Engineer: The binder covers an exposed strand of the target, along with a neighboring helix and nearby loops. The target is the long-chain acyl-CoA thioesterase FadM from Actinomycetes: MADPFRVRVTVRGYELDTQGHLNQAVYLQYGEHARWECLRAAGIRQDRLIAGGVGPVALEVTLRYLRELRGGDEVDVSCEFRWGEGKTFQIVQDLTRPDGTQVATITGVGGLLDLATRRLVPDPRERFRELATDPAPMNL

The starting design is a 72-residue minibinder: SNNAADTDIIGIEVRLRYIDGKYIIDIEFPNGGIVFVELSKKGLIVKMDPNVNRKFSRFLVRFFVAYVKSLQ

Folding the sequences together gives this model.
């Protein structure tokens, strides 16, 4: 299998907390950015999702903070979709410095919401395959 | 610093879940202390183990509550 999809982000950090813990939500924002860039790389823009009558939802997100990031740091954010057989799927993301140092992990459980019924689509992998122009970034 | 890896390791785990119209936030510190948060239509419930730093925990709670509200 090829390496998972990645984006490089330069931290535009806010460093105010003398106790060293203010940047934790930035990690989640970088994860979200990488997930949307992964969808876009598969050819699934927001307008295509809306036209298809669906929207992705996050049911669970687990963040492990390992190391802090500072303003100006570069970080690579990976995004790997892992498909099961039900209406949910996993998303695994590693945040690493260019030298390979792991700074955080984000794991999630997602689903695909039918916008009319407000219920999860039973086979999200197949629905994403129908919407994608390139299945590789999302491991479809 | 020569202990940058040790002092650079935070080790905090945050789990955000959406279950039955409620957002559940669990924050686990390296010493095993837990902060539990539930956000629903009925309001906000916060429970903190006695071994957590309460000031820091309140800061994290505000931060992740704001984050989950932005998902609505």
């Amino acid at each position: 299998m090829a390496d998972p999809f990645r984006v490089r982000v330069t931290v535009r950090g806010y460093e105010l907390d003398t106790q060293g813990h203010l940047n934790q939500a930035v990690y989640l924002q970088y994860g979200e950015h990488a997930r949307w860039e992964c969808l876009r790389a598969a050819g699934i823009r927001q307008d295509r999702l809306i036209a298809g009558g669906v929207g992705p939802v996050a049911l669970e997100v687990t963040l492990r903070y390992l190391r802090e990031l500072r303003g100006g740091d570069e970080v690579d954010v990976s995004c790997e979709f892992r498909w099961g057989e039900g209406k949910t799927f996993q998303i695994v993301q590693d945040l690493t410095r260019p030298d390979g140092t792991q700074v955080a992990t984000i794991t999630g459980v997602g689903g695909l919401l039918d916008l009319a019924t407000r219920r999860l689509v039973p086979d999200p992998r197949e629905r994403f395959r129908e919407l994608a122009t390139d299945p590789a970034p999302m491991n479809l | 610093s020569n202990n940058a890896a040790d002092t650079d390791i935070i080790g905090i785990e945050v789990r955000l879940r959406y279950i039955d119209g409620k957002y559940i936030i669990d924050i686990e510190f390296p010493n095993g202390g837990i902060v539990f948060v539930e956000l629903s239509k009925k309001g906000l419930i916060v429970k903190m183990d006695p071994n957590v730093n309460r000031k820091f925990s309140r800061f994290l709670v505000r931060f992740f509550v704001a984050y989950v509200k932005s998902l609505q």

How do they fit together?

Analyst: The binder's first strand pairs with the target's backbone from Leu59 to Tyr65, while its helix lies against target residues including Ala25 and Leu28. All structures and binding effects here are computed predictions, not experimental measurements. Each variant is compared with the template, the best design up to that point.

Engineer: E13Q changes the binder's strand residue Glu13, which touches target Thr62 and forms a salt bridge with Arg64. Is it an improvement or a regression?

Analyst: Neither; it is predicted to perform on par. Gln13 still touches both residues without the salt bridge, so the charge appears dispensable.

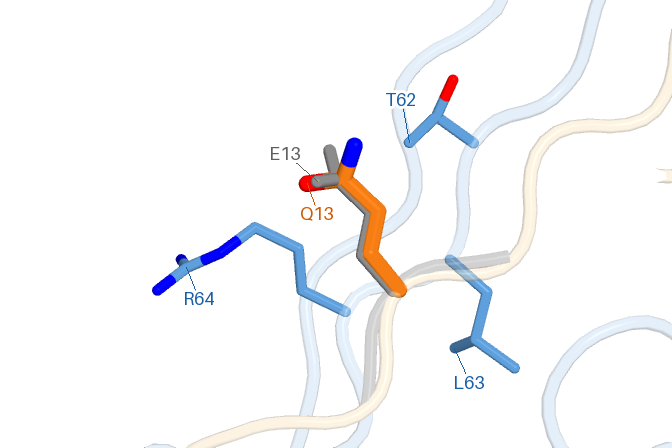
E13Q is shown with the old side chain in gray, the new one in orange, and target Thr62, Leu63 and Arg64 in blue. The close-ups each come from a single predicted structure, whose polar contacts are dashed; the text counts only contacts that most of the models share.

Engineer: Farther along that strand, Tyr18 makes a backbone hydrogen bond with target Leu59. Is Y18H a stronger binder or a weaker one?

Analyst: Neither; its modelled binding is equivalent. His18 keeps the backbone bond, which probably matters more than which ring sits here.

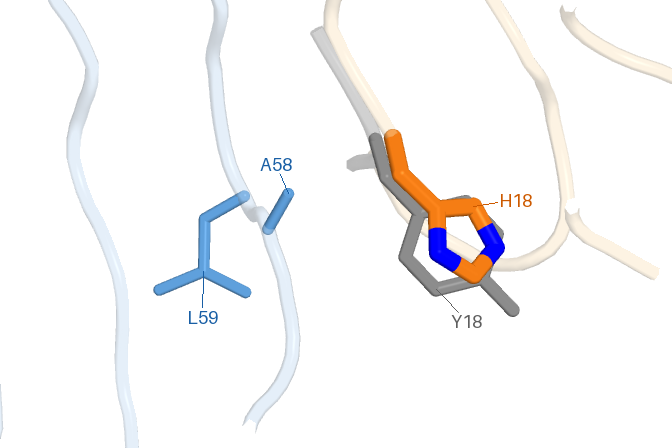
Y18H is shown beside target Ala58 and Leu59.

Engineer: Ile9, in the binder's loop before the strand, only grazes target Leu66 and Arg67. Would I9P bind any differently?

Analyst: Essentially no differently, by prediction. Pro9 brushes target Tyr65, and the loop loses a salt bridge to Arg67 and a backbone bond to Leu66. Those links seem to contribute little in this arrangement.

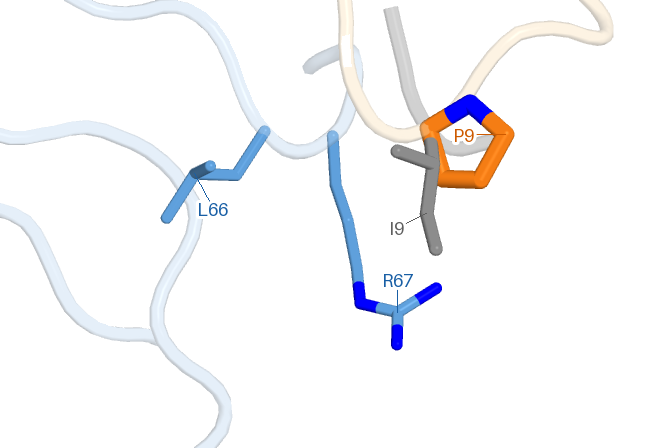
I9P is shown near target Leu66 and Arg67.

Engineer: On the binder's helix, Phe63 rests against target Ala25. Would F63L be expected to raise or lower binding?

Analyst: Raise it, most likely, and this variant becomes the template. The leucine meets target Asn23 and Gln24. Binder Phe64 trades target Tyr65 for Gln24 and Leu63, and binder Tyr67 reaches target Gln29. A smaller side chain may let the helix settle more snugly.

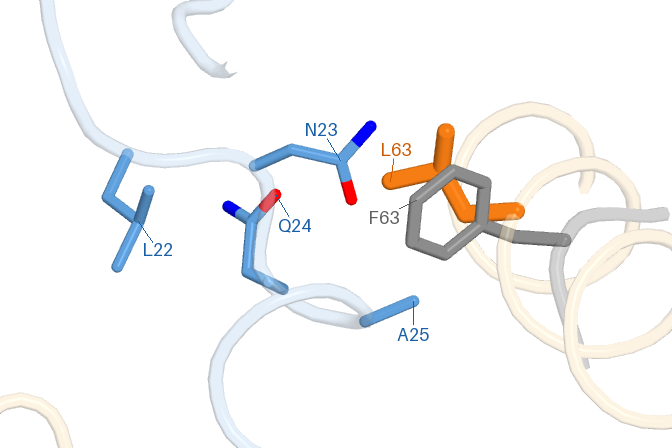
F63L is shown with target Leu22, Asn23, Gln24 and Ala25.

Engineer: The binder's loop residue Ile10 touches target Tyr65 through Glu68, with a backbone bond to Leu66. Is I10V positive, negative or null for affinity?

Analyst: Positive, in the prediction, so it is carried forward. Val10 retains only packing against target Leu66, but binder Ile9 now lies against target Gln24, Tyr65 and Glu68. Trimming one side chain may help by letting its neighbor find a better seat.

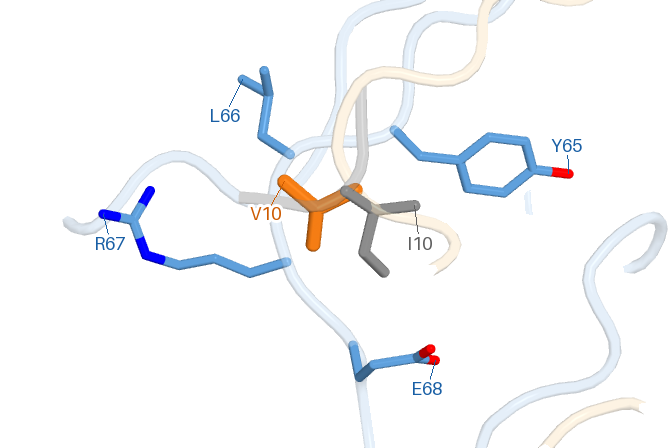
I10V is shown with target Tyr65, Leu66, Arg67 and Glu68.

Engineer: I9V+L60H changes that Ile9 and the binder's helix residue Leu60, which also touches target Gln24. An improvement or a regression?

Analyst: A predicted regression. Val9 loses target Glu68, and although His60 hydrogen-bonds to Gln24, binder Leu63 loses its contact there. The new bond may not repay the lost packing, but either swap could be responsible.

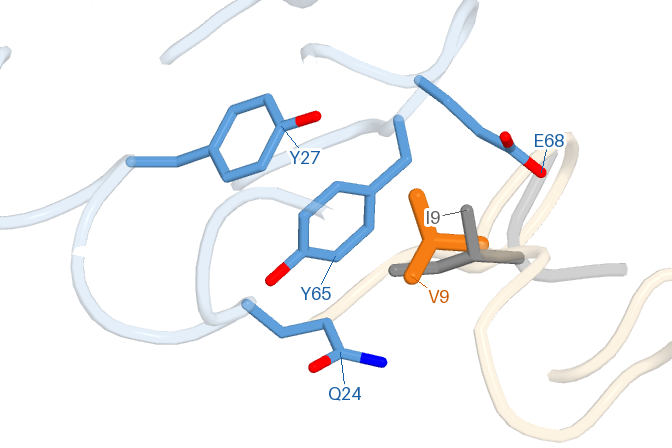
The I9V swap is shown with target Gln24, Tyr27, Tyr65 and Glu68.

Engineer: Phe64 on the binder's helix covers target Gln24, Ala25 and Leu28. Does F64L make a stronger or a weaker binder?

Analyst: A much weaker one, as modelled. Leu64 scarcely reaches Ala25 and Leu28, and binder Leu63 loses target Gln24. Being hydrophobic is apparently insufficient here without the reach to fill the space.

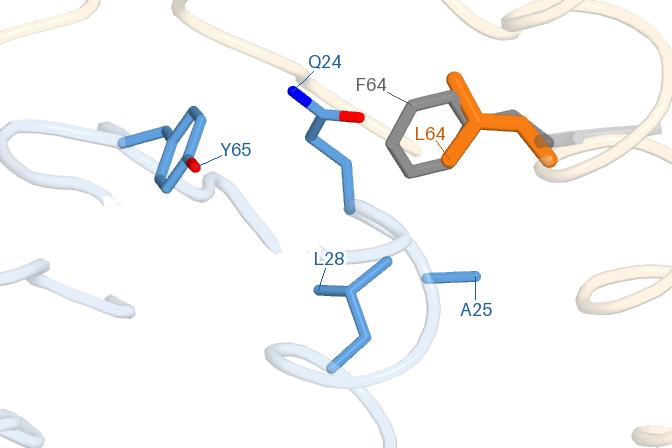
F64L is shown with target Gln24, Ala25, Leu28 and Tyr65.

Engineer: Would L60Y, replacing the binder's leucine against target Gln24, change binding?

Analyst: Yes, it is predicted to bind far more weakly. Tyr60 touches Gln24 and hydrogen-bonds to it, but binder Ile9 loses Gln24 and binder Val10 loses target Leu66. The bulky ring may disturb the loop's packing, at a cost that a hydrogen bond cannot cover.

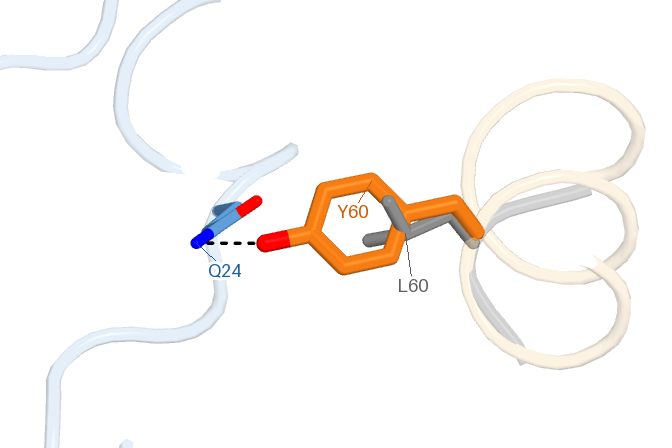
L60Y is shown beside target Gln24.

Engineer: Binder Ile9 sits against target Gln24, Tyr65 and Glu68. Should we expect I9K to raise or lower binding?

Analyst: Lower it, most likely, and by a lot. Lys9 leaves that site and only skims target Leu66 and Arg67. A flexible, charged chain seems a poor substitute for compact hydrophobic packing. The tolerance for proline belongs to the starting design, where Ile9 does not occupy this site.

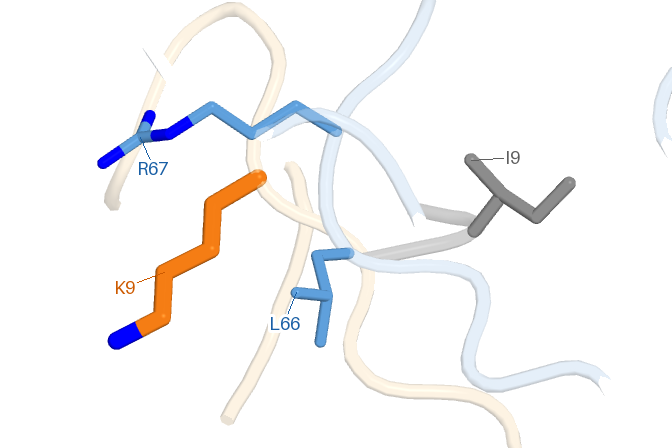
I9K is shown near target Leu66 and Arg67, with the old binder laid onto the new pose.

Engineer: Asp8 in the binder's loop has no lasting target contact in this template. How does D8S rate for affinity: positive, negative or null?

Analyst: Positive, by prediction, and it joins the template. Ser8 makes only glancing contact with target Glu68. Removing a negative charge near that glutamate might ease repulsion, though the contacts alone do not explain the gain.

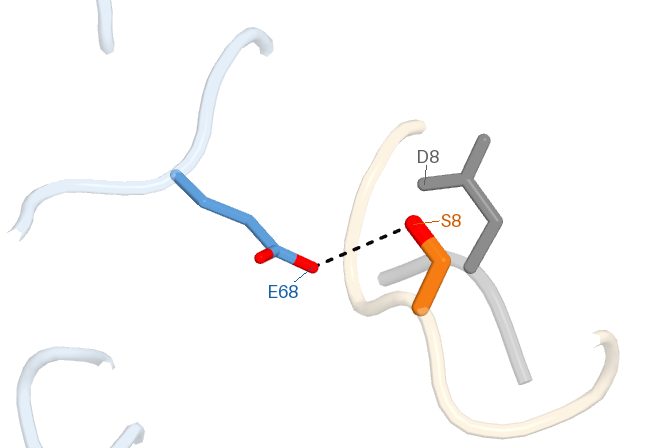
D8S is shown near target Glu68.

Engineer: Binder Leu16 touches target Leu28 and pairs with the backbone of Val61, while binder Phe64 touches target Ala25 and Leu28. Is L16I+F64P an improvement or a regression?

Analyst: A large computed regression, with a shifted pose. Ile16 keeps the backbone bond but loses Leu28, Pro64 has no stable contact, and binder Tyr67 loses target Gln29. Proline removes the ring and tends to disrupt helices, making it a plausible cause, though the pair does not isolate it.

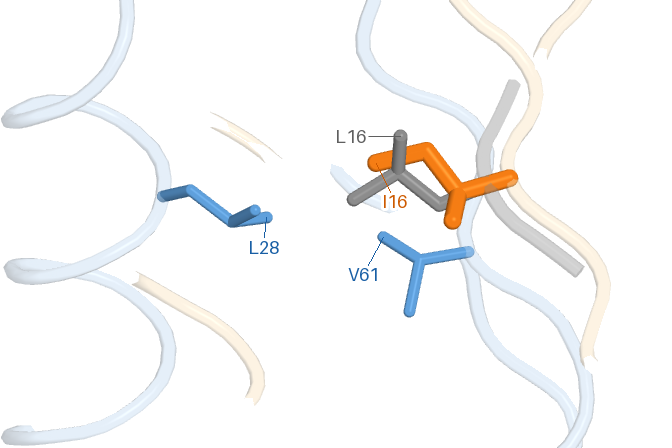
The L16I swap of L16I+F64P is shown with target Leu28 and Val61.

Engineer: What about F64V alone, at the same helix position over target Ala25 and Leu28: stronger or weaker?

Analyst: Far weaker, in the prediction. The binder cannot be placed reliably, so there are no new contacts to interpret. Valine is short and poorly suited to helices, which fits the idea that this position needs reach.

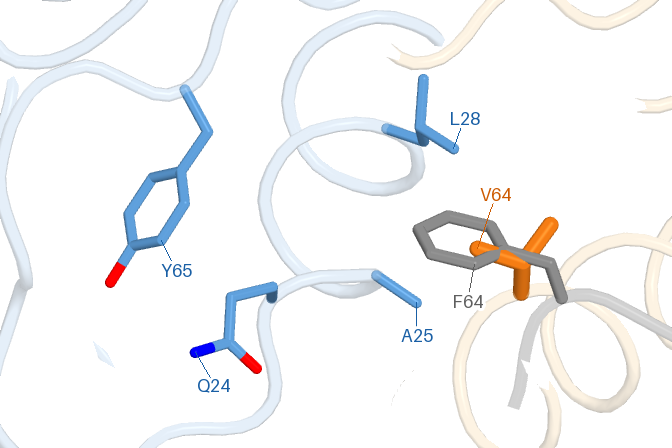
F64V is shown with target Gln24, Ala25, Leu28 and Tyr65.

Engineer: L16I+F59K replaces binder Leu16, beside target Leu28 and Val61, and the binder's helix residue Phe59, which just brushes target Gln24. Would it bind any differently?

Analyst: Yes, more strongly as modelled, and both swaps enter the template. Ile16 again keeps its backbone bond and loses Leu28, while Lys59 forms a salt bridge with target Asp17. Exchanging an underused ring for a complementary charge could explain the gain, but neither swap is assessed alone.

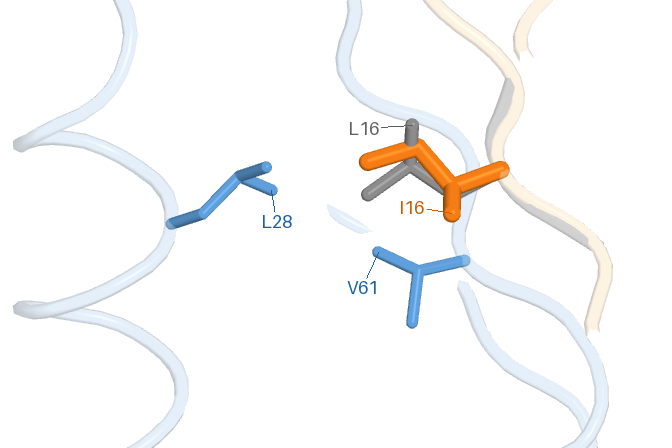
The L16I swap of L16I+F59K is shown with target Leu28 and Val61.

Engineer: Val14 in the binder's strand makes a backbone bond with target Leu63. Would V14F raise or lower binding?

Analyst: It is expected to lower it sharply. Phe14 keeps the bond and adds packing against target Leu28 and Leu63, so the contacts do not account for the drop. A large, rigid ring may crowd the interface.

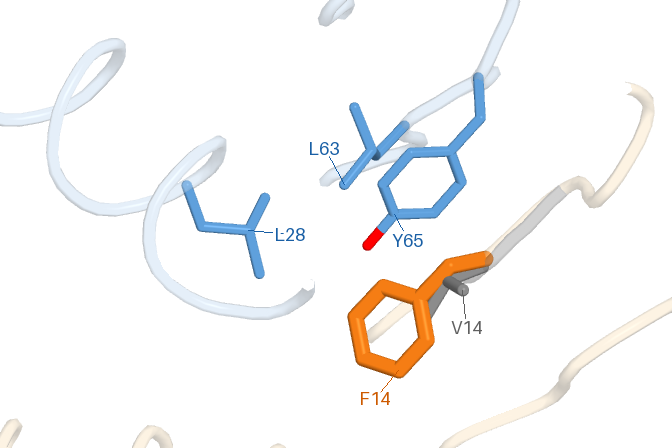
V14F is shown with target Leu28, Leu63 and Tyr65.

Engineer: Binder Ile16 holds target Val61 through its backbone. Rate I16V as positive, negative or null for affinity.

Analyst: Null is the prediction, so Ile16 stays. Val16 preserves the bond and also touches Val61. Both side chains branch near the backbone and suit a strand, which probably makes them interchangeable.

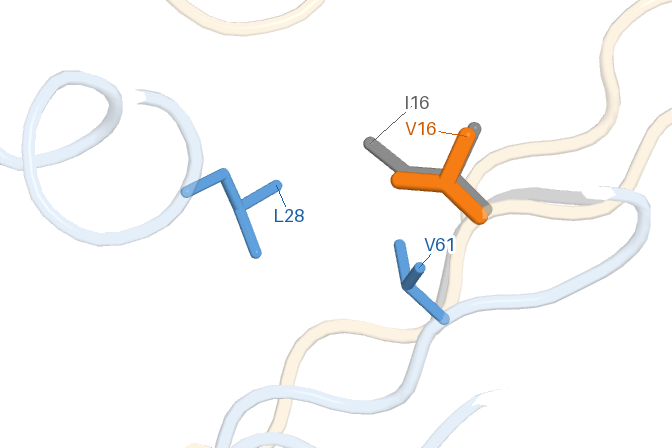
I16V is shown with target Leu28 and Val61.

Engineer: The binder's loop residue Thr7 has no persistent contact, and its Leu63 lies against target Asn23 and Gln24. Is T7D+L63N an improvement or a regression?

Analyst: Neither; computed binding is on par, and the template stands. Asp7 grazes target Gln19 and Glu68, while Asn63 hydrogen-bonds to Asn23 and Gln24. This polar patch may accept hydrogen bonds in place of some packing, although the swaps could also offset each other.

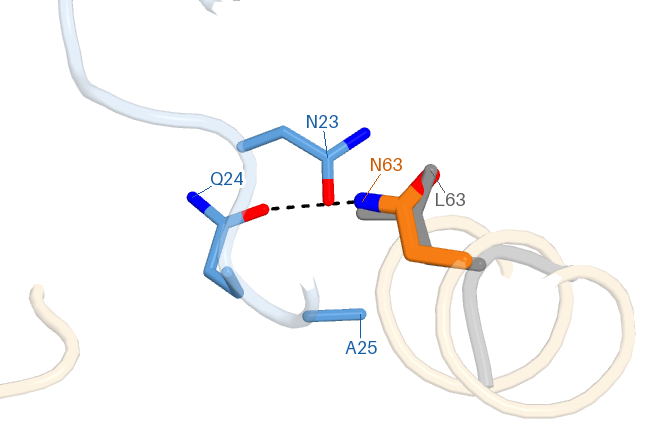
The L63N swap is shown with target Asn23, Gln24 and Ala25.

Engineer: Binder Phe64 now contacts target Ala25, Leu28 and Leu63. Is F64M a stronger binder or a weaker one?

Analyst: Neither; it is predicted to bind equivalently. Met64 retains Ala25 and Leu28. Its long, flexible, nonpolar chain can probably span a gap that leucine and valine cannot.

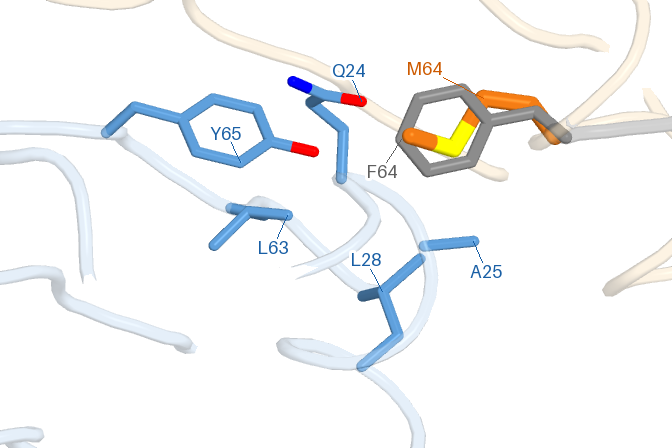
F64M is shown with target Gln24, Ala25, Leu28, Leu63 and Tyr65.

Engineer: Would V14L, at the binder's valine paired with target Leu63, alter binding?

Analyst: Essentially not, as modelled. Leu14 keeps the backbone bond and touches target Leu28 and Leu63, just as phenylalanine does. The contrast suggests room for a moderate aliphatic chain but not an aromatic ring, with no evident reward for the extra contact.

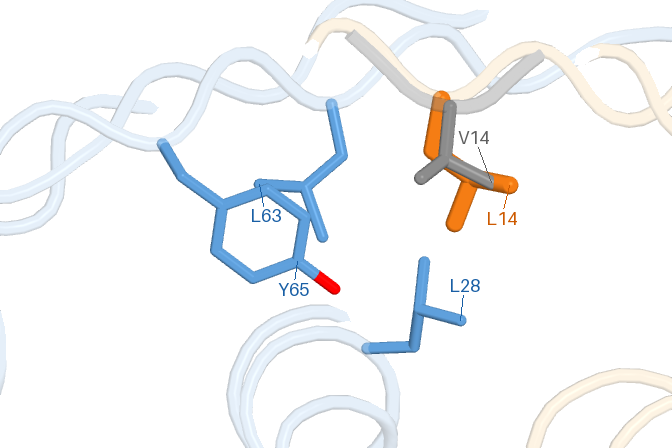
V14L is shown with target Leu28, Leu63 and Tyr65.

Engineer: L60E puts an acid where binder Leu60 meets target Gln24. Would that be expected to raise or lower binding?

Analyst: Lower it, most likely. Glu60 hardly reaches Gln24, binder Leu63 loses target Asn23 and Gln24, and binder Lys55 replaces Lys59 in the salt bridge to target Asp17. The helix appears to reseat, suggesting that leucine's nonpolar packing helps position it.

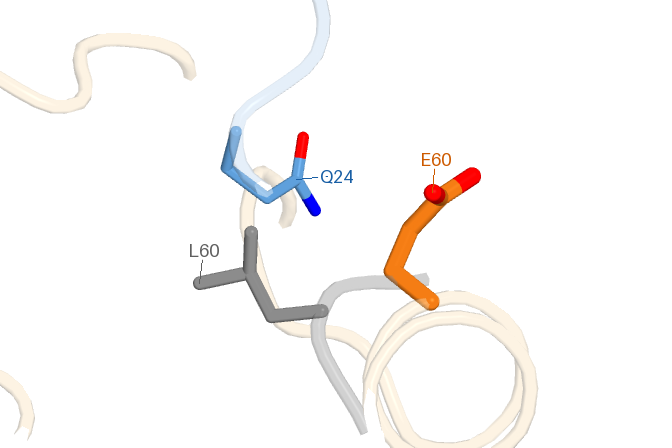
L60E is shown beside target Gln24, with the old binder laid onto the new pose.

Engineer: Which design comes out best overall?

Analyst: The one carrying D8S+I10V+L16I+F59K+F63L. It is predicted to bind far better than the start, with a confidently modelled interface. Its sequence is: SNNAADTSIVGIEVRIRYIDGKYIIDIEFPNGGIVFVELSKKGLIVKMDPNVNRKFSRKLVRLFVAYVKSLQ

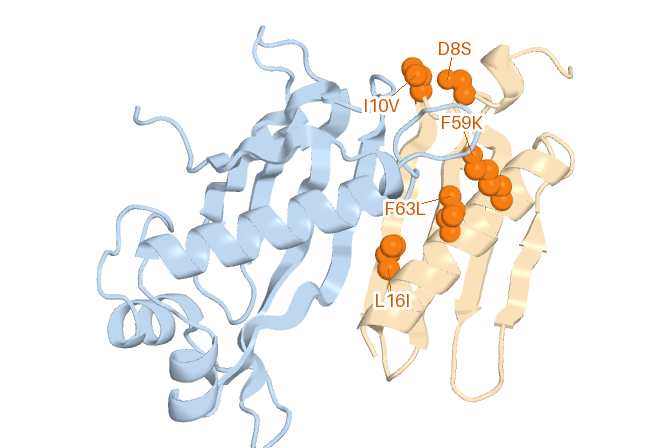
The final complex is shown with the target in pale blue, the binder in pale orange, and side chains that differ from the start as orange spheres.

Engineer: What does this target want from a binder?

Analyst: The predictions favor a strand, binder Gly11 through Tyr18, whose backbone pairs with target Leu59, Val61, Leu63 and Tyr65. Valine or leucine suits binder position 14, and isoleucine or valine suits 16, while 13 tolerates glutamine and 18 histidine. In the preceding loop, they favor Ser8 and Val10, with Ile9 seated against target Gln24, Tyr65 and Glu68.

On the binder's helix, they favor phenylalanine or methionine at 64 to reach target Ala25 and Leu28, with binder Tyr67 alongside, and leucine at 60 against target Gln24. Binder position 63 does better with leucine than phenylalanine and may accept asparagine. Lysine at 59 complements target Asp17, though its benefit is seen only together with L16I.

They argue against shorter side chains or proline at binder position 64, phenylalanine at 14, lysine at 9, and tyrosine or glutamate at 60. Added contacts or hydrogen bonds do not by themselves improve predicted binding, so each side chain is best judged by how it fits and what it does to its neighbors.